# Designing a minibinder against a SPOR domain-containing protein

The target is a SPOR domain-containing protein from Verrucomicrobiaceae.

Target sequence: MSSRLLLPLVCIFGLFAEVSAQEKPGSAPGKAPETKPVKVKPSKVSSAKGREREKLFTEWMPISALRTLNDKKREAGEQMIYFEYHEGKEQYRAIHSKAIRFNGWYWDVIYSEKSMEEEVASYKTRGFAPAFVVLERNFYQALFVKPEQLSETQKLLKDLGIEPPTVK

Starting minibinder: MTEEEARRRFEELFDELVRRAEAAGLSPEGMARFQRKMKRSFSVFLENHDRDEGFERLVEKLRKLLEEELA

In silico complex, binder last:
């Protein structure tokens, strides 16, 4: 058993170290993650809740100001759960919630469907799931969270009229 | 990784990808869009909770972005 991992290409059935133990020297980025293709239907954003959602947004601000605000909000027990990007202004706005505090997150802006699906697949290999993936005119905005917080996060987003994405 | 180190590494990556885009003949308008998208992606990356893993993902993302801009 222990050396069988290496049979096909390295001819060693000894201890199965992980495959990386048999990586060739000189494969500098040799740990390219293996991702399986996914299909993603983006989150729908309900217009019916748009007025209530608008009341919850911060003002538009540069990213540096939003980062400072997010840090201050987290110290006060609040978490950014949704954001929008305004391409013409190079500015952001956010909605925060006291109901959850992420123990790990990534947010992203992505410029094609193919890349968006690749990012979702890649985050999945790292233990992160999309809380939302919203197509905004010509780009996607997305938030990824740990799976144990996904359901609660998506419930909060549904209250804002933002449906979860469908990932197959 | 510190924010200062991330900025330095991003500047190196940015310059590399711009040189490749120029060599591949990306138009002035395409170049402006590409540069803007890279800077935006870096700014968003800085908000993420983990800069080490996040930067590795940023590198991969920007290399794929170049491929898309050239297609």
């Amino acid at each position: 058993m222990s050396s069988r991992l290496l049979l096909p290409l390295v001819c060693i059935f000894g201890l199965f170290a992980e495959v990386s133990a048999q990586e060739k020297p000189g494969s500098a980025p040799g740990k390219a993650p293996e991702t399986k293709p996914v299909k993603v239907k983006p989150s729908k954003v309900s217009s019916a809740k748009g007025r209530e959602r608008e009341k919850l947004f911060t003002e538009w601000m540069p990213i540096s100001a939003l980062r400072t605000l997010n840090d201050k909000k987290r110290e006060a027990g609040e978490q950014m759960i949704y954001f929008e990007y305004h391409e013409g202004k190079e500015q952001y706005r956010a909605i925060h919630s006291k109901a959850i505090r992420f123990n790990g997150w990534y947010w992203d802006v992505i410029y094609s469907e193919k890349s968006m699906e690749e990012e979702v697949a890649s985050y999945k290999t790292r233990g992160f799931a999309p809380a939302f993936v919203v197509l905004e005119r010509n780009f996607y905005q997305a938030l990824f969270v740990k799976p144990e917080q996904l359901s609660e996060t998506q419930k909060l987003l549904k209250d804002l009229g933002i449906e979860p994405p469908t990932v197959k | 990784m510190t924010e200062e180190e991330a900025r330095r590494r991003f500047e190196e990556l940015f310059d590399e990808l711009v040189r490749r885009a120029e060599a591949a003949g990306l138009s002035p308008e395409g170049m402006a869009r590409f540069q803007r998208k890279m800077k935006r992606s870096f700014s968003v990356f800085l908000e993420n909770h983990d800069r080490d893993e996040g930067f590795e993902r940023l590198v991969e993302k920007l290399r794929k972005l170049l491929e898309e801009e050239l297609a």

Every structure and binding effect described here is computed, and none is measured.

## The binder's helices and central loop

What does F14Y do in the binder's first helix? Predicted binding is unchanged. Neither ring makes lasting contact with the target, so the added hydroxyl has no evident partner. Binder E47 gains contacts with target I63 and R67, but the starting design remains the current lead.

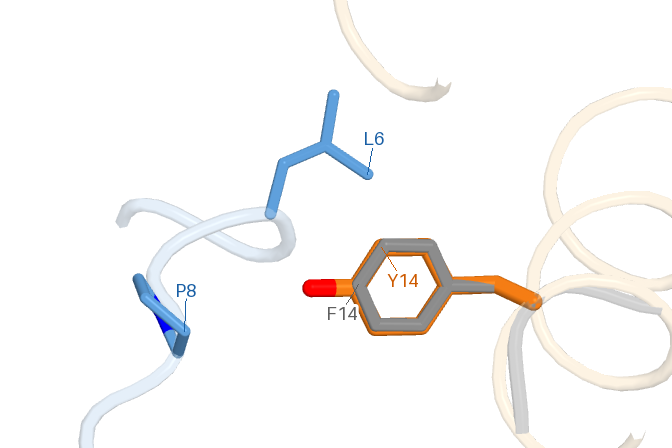
F14Y near target L6 and P8, with the old binder overlaid on the new pose, the old side chain gray, the new one orange and target residues blue. Each close-up shows one of several predicted models, with close polar atoms joined by dashes; the text counts only contacts that most of the models share.

How does the binder respond to H49M/R57W? The pair is predicted to be severely damaging. Loop residue H49 normally lies against target G104, W105, Y106 and F128 and hydrogen-bonds to the W105 backbone, while R57 in helix 3 hydrogen-bonds to target S122 and touches Y123. The new design has no reliable pose, and either change could be responsible.

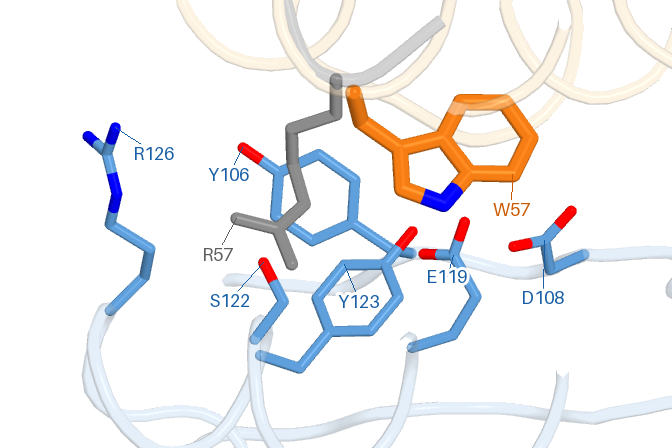
R57W overlaid on the earlier pose, among target Y106, D108, E119, S122, Y123 and R126.

What about K37H/E47R, both in helix 2? Predicted binding is greatly reduced, and the complex cannot be placed with confidence. In the current lead, K37 rests against target Y111, and E47 touches target R67 and W107 and hydrogen-bonds to N70. An arginine beside R67 may be repelled, though its effect cannot be separated from the histidine's.

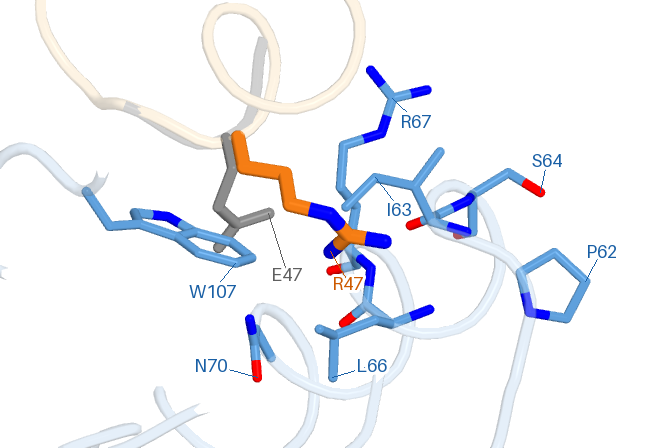
E47R overlaid on the earlier pose, near target I63, L66, R67, N70 and W107.

What follows from E53A/E56R in helix 3? These changes are predicted to be very damaging. Binder E53 hydrogen-bonds to target Y106 and forms a salt bridge with R126, which binder E56 only grazes. Removing both acids and adding a positive charge near R126 is a plausible cause, but no dependable pose emerges to show it.

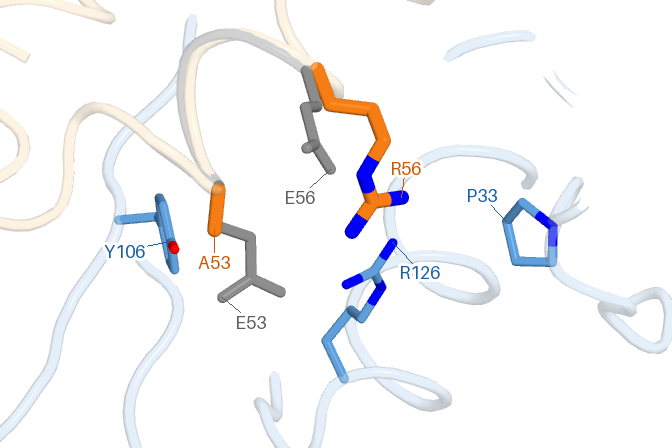
E53A/E56R overlaid on the earlier pose, with target P33, Y106 and R126.

## Around target R67 and W107

What does the binder make of L46F in helix 2? It is predicted to be tolerated. The ring leans on target R67 as the leucine does, and although the pose shifts, the larger side chain finds no additional partner. The current lead keeps its leucine.

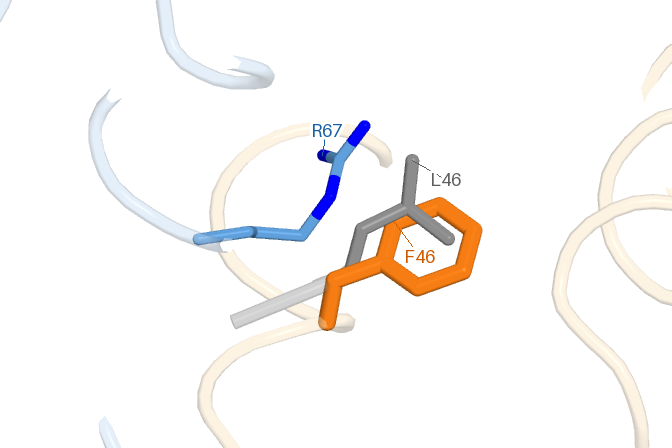
L46F beside target R67.

How does N48H/E68K fare? Predicted binding is sharply reduced, with no trustworthy pose. Loop residue N48 ordinarily touches target Y106 and hydrogen-bonds to the W107 backbone, while E68 in helix 3 hydrogen-bonds to target S112 and S115. A bulkier loop residue or the reversed charge could each disturb this arrangement.

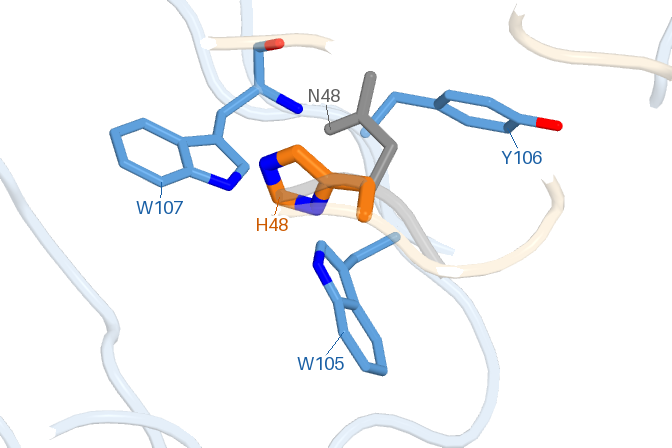
N48H overlaid on the earlier pose, beside target W105, Y106 and W107.

What happens with E3A/L46Y? Predicted binding is essentially unchanged, and the pair is not kept. Alanine gives up the salt bridge from helix 1 to target R67, while Y46 stays against that arginine. Binder S43 also gains a hydrogen bond to target Y92. The salt bridge may be dispensable here, or its loss may be offset.

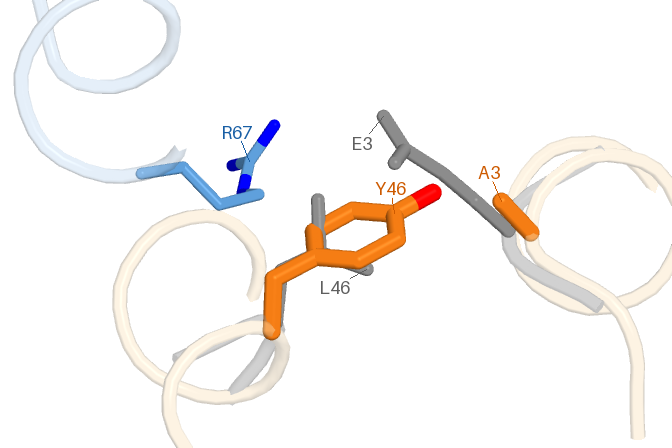
E3A/L46Y around target R67, with the old binder overlaid on the new pose.

Where does E47R/R57V leave the binder? It is predicted to be damaging. Binder R47 reaches target I63 and forms a salt bridge with D71, but it loses the hydrogen bond to N70 and puts positive charge beside R67. Binder V57 touches target R126 and gives up S122 and Y123. Both designs containing R47 fall behind, although neither tests it alone.

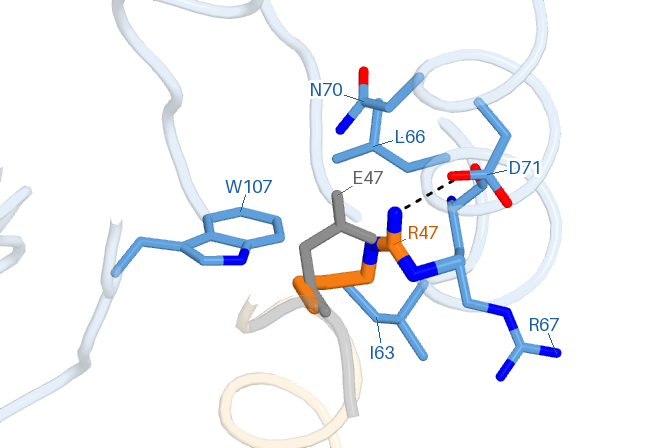
E47R among target I63, L66, R67, N70, D71 and W107.

What is the effect of E3D, which shortens the acid by one carbon? Predicted binding is reduced. The salt bridge to target R67 survives, but the pose shifts and binder R40 loses its salt bridge to target E87. Since the design with alanine here holds level, the cost may lie in that shift, perhaps as the shorter acid reaches for its partner.

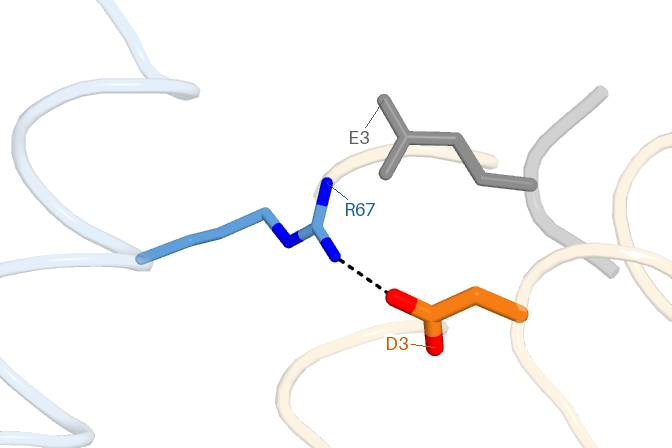
E3D beside target R67.

## Helix 2 and the surface around target I63

What comes of S43Y? It is predicted to be strongly advantageous, and this design becomes the current lead. Both serine and tyrosine touch target I63, but the ring offers far more nonpolar surface, which probably covers the isoleucine better. Binder E47 also gains a salt bridge to target R67, though the same bridge appears with F14Y to no benefit.

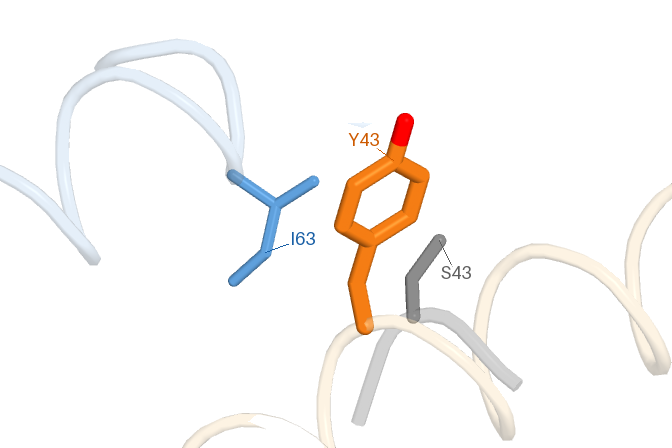
S43Y against target I63.

With Y43 in place, what does R40E/E47F do? Predicted binding is improved, and both changes join the current lead. F47 gives up the glutamate's salt bridge to target R67 and hydrogen bond to N70. It settles instead among target I63, L66, M80, F83, Y92 and W107, keeping its backbone hydrogen bond to W105, and binder Y43 now reaches Y92 too.

Binder E40 retains the arginine's contact with target Y85 and hydrogen bond to Y111, but loses V109 and the hydrogen bond to Y85. Filling a hydrophobic pocket with F47 is the likelier source of the gain, although the two changes are not tested apart.

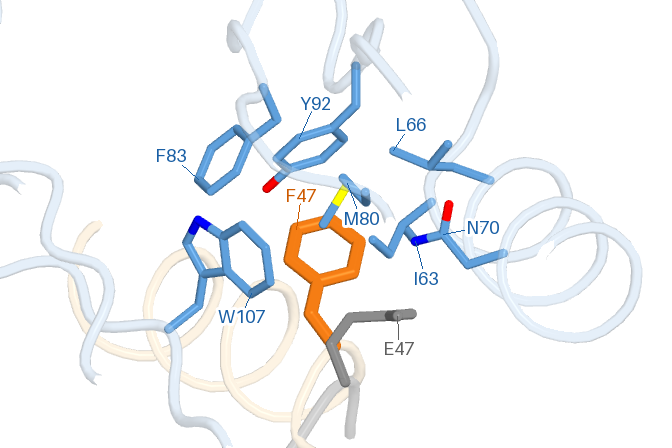
E47F with target I63, L66, N70, M80, F83, Y92 and W107.

How does the current lead take E3A/R51E? The combination is predicted to be damaging. E51, in helix 3, replaces a like-charge approach to target R67 with a salt bridge, while A3 abandons its own bridge to that arginine, and the pose shifts. The apparently sensible charge swap does not make the pair pay, and the contacts do not settle why.

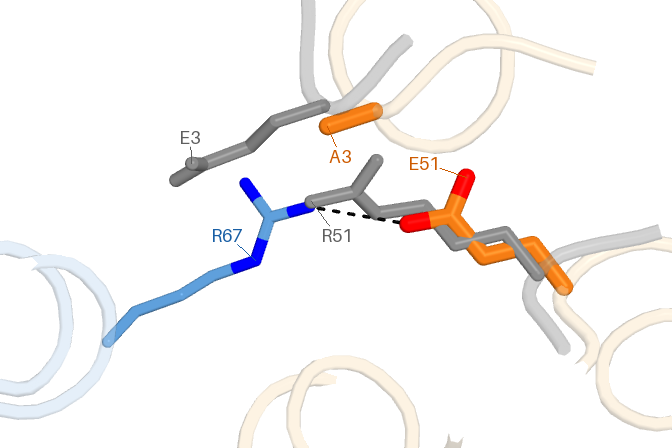
E3A/R51E around target R67.

## The loop and the binder's flanks

What does N48H do by itself? Predicted binding is reduced. Histidine keeps the contact with target Y106 and the hydrogen bond to the W107 backbone, and adds contact with W107, so no lost interaction explains the result. The ring may fit the binder's loop less comfortably than asparagine does.

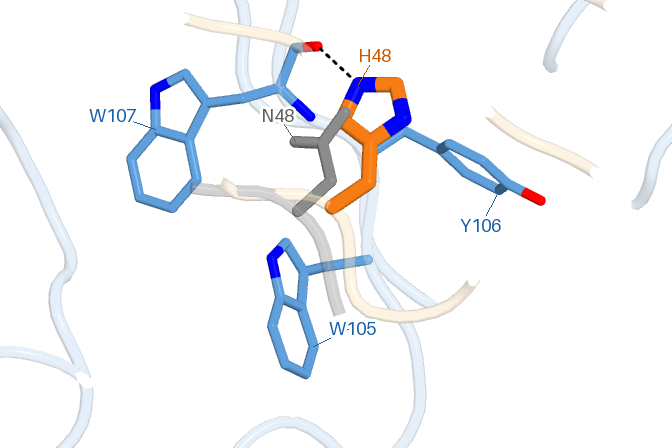
N48H beside target W105, Y106 and W107.

What is the outcome of L46Y/L65K? This pair is predicted to be damaging. Y46 extends from target R67 to I63 and S64, and K65 in helix 3 lies against target Y111, which the leucine only brushes. However, the pose shifts, binder Y43 leaves I63 and binder E3 leaves R67. The two tyrosines may compete for I63, which would fit Y46 being tolerated beside the smaller S43, but K65 could also contribute.

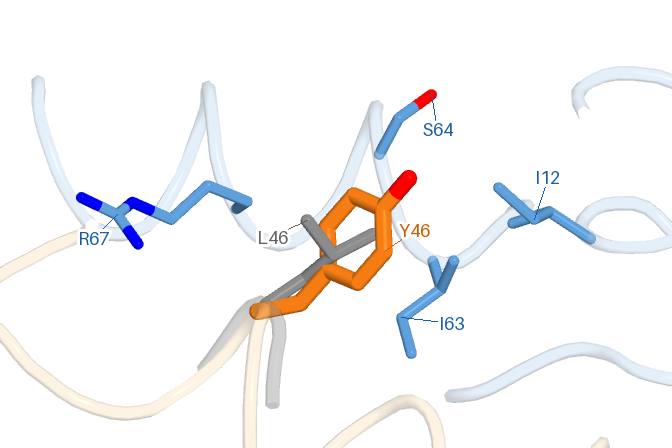
L46Y with target I12, I63, S64 and R67, the old binder overlaid on the new pose.

And what of N48S? It is predicted to be tolerated, and the current lead keeps asparagine. Serine preserves the contact with target Y106 and the hydrogen bond to the W107 backbone. Nearby, binder V44 gains target F83 while binder Y43 loses Y92. Set beside the histidine result, this suggests that position 48 suits a small polar side chain.

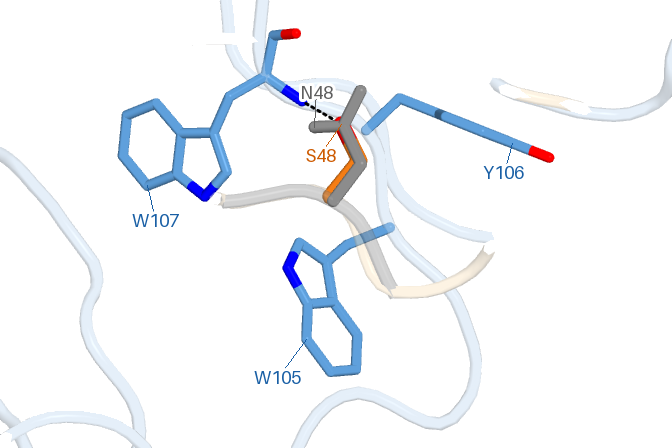
N48S with target W105, Y106 and W107, the old binder overlaid on the new pose.

How does F14Y behave in the current lead? Predicted binding is again unchanged. The position still has no persistent contact with the target, and phenylalanine stays.

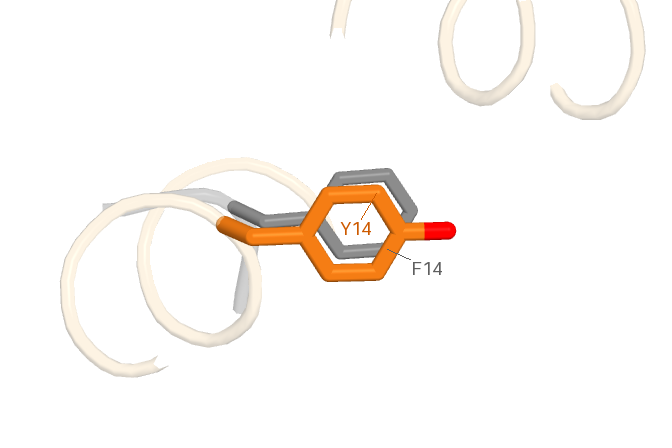
F14Y, with no target residue close enough to be drawn.

## Around target Y111 and Y123

What does K37F/R57M bring? It is predicted to be advantageous, and both changes pass into the current lead. Where K37 touches and hydrogen-bonds to target Y111, F37 spreads across V109, I110, Y111 and F139. M57 surrenders the arginine's salt bridge to target E119 and hydrogen bonds to S122 and Y123, but lies along Y106, Y123 and R126 without a like charge beside R126.

The pose shifts, bringing binder R33 into hydrogen bonds with target Y111 and the N138 backbone, while binder E40 and E68 lose theirs to Y111 and S115. Better nonpolar packing at either changed site could account for the gain.

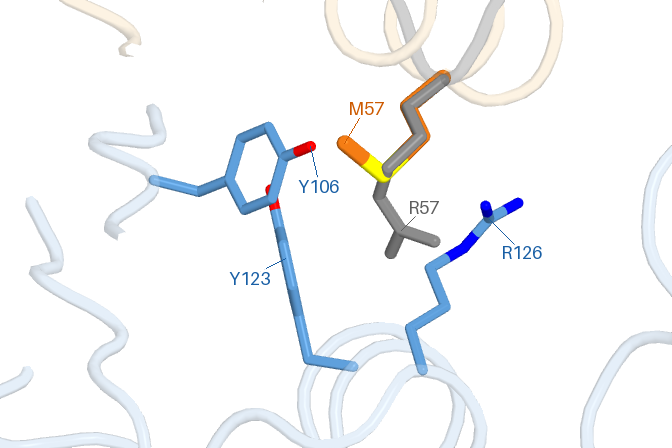
R57M with target Y106, Y123 and R126, the old binder overlaid on the new pose.

What happens with S41E in helix 2? Predicted binding is greatly reduced, so the serine stays. Serine only skims target V109, whereas glutamate touches and hydrogen-bonds to Y111 but brings its charge close to target D108. The pose shifts, and binder E60 loses its salt bridge to target R126. Repulsion and crowding probably outweigh the new hydrogen bond.

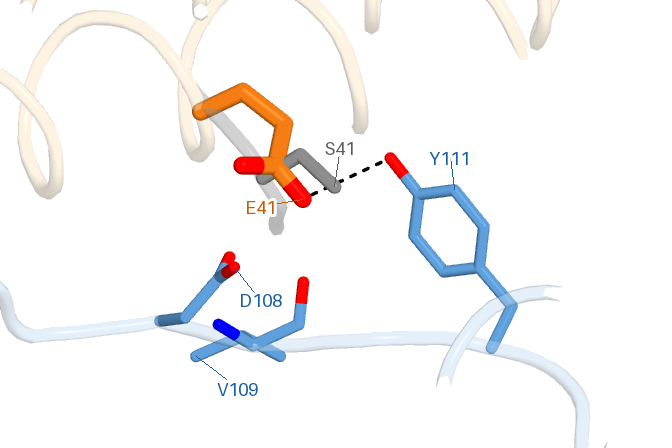
S41E among target D108, V109 and Y111.

## The whole interface

The best design carries K37F/R40E/S43Y/E47F/R57M. Its predicted binding is greatly improved over the start, and its interface is modelled with confidence.

Final sequence: MTEEEARRRFEELFDELVRRAEAAGLSPEGMARFQRFMKESFYVFLFNHDRDEGFEMLVEKLRKLLEEELA

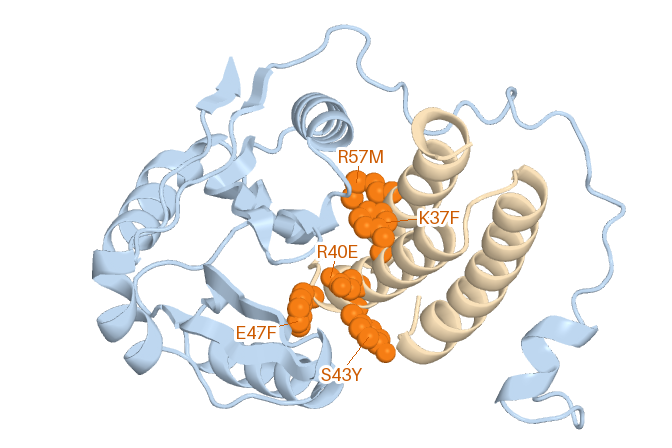
The final complex, with the target pale blue, the binder pale orange and side chains that differ from the start as orange spheres.

What does this target want from a binder? The predictions favor aromatic side chains along helix 2. Binder Y43 covers target I63 and Y92, and is the only gain traced to a single change. F47 fills the pocket lined by target L66, M80, F83 and W107, with binder V44 alongside, and F37 covers target V109 to Y111 and F139. In helix 3, flexible, uncharged M57 appears to suit target Y106 and Y123. F47, F37 and M57 each arrive in a pair, so their individual contributions remain inferred.

Around this core, the predictions favor keeping the polar contacts. These include asparagine or serine at binder position 48 and histidine at 49, which hydrogen-bond to the backbone of target W107 and W105, and glutamates at 3 and 53 facing target R67 and R126. Binder position 41 appears to need a small, neutral side chain, and larger rings at 46 bring no predicted benefit.

The predictions argue against glutamate at binder position 41, histidine at 48 and aspartate at 3, and, less directly, against positive charge at 47 or 56, near the target's arginines. An added salt bridge or hydrogen bond does not reliably help, and every design that advances puts a ring against a nonpolar part of the target.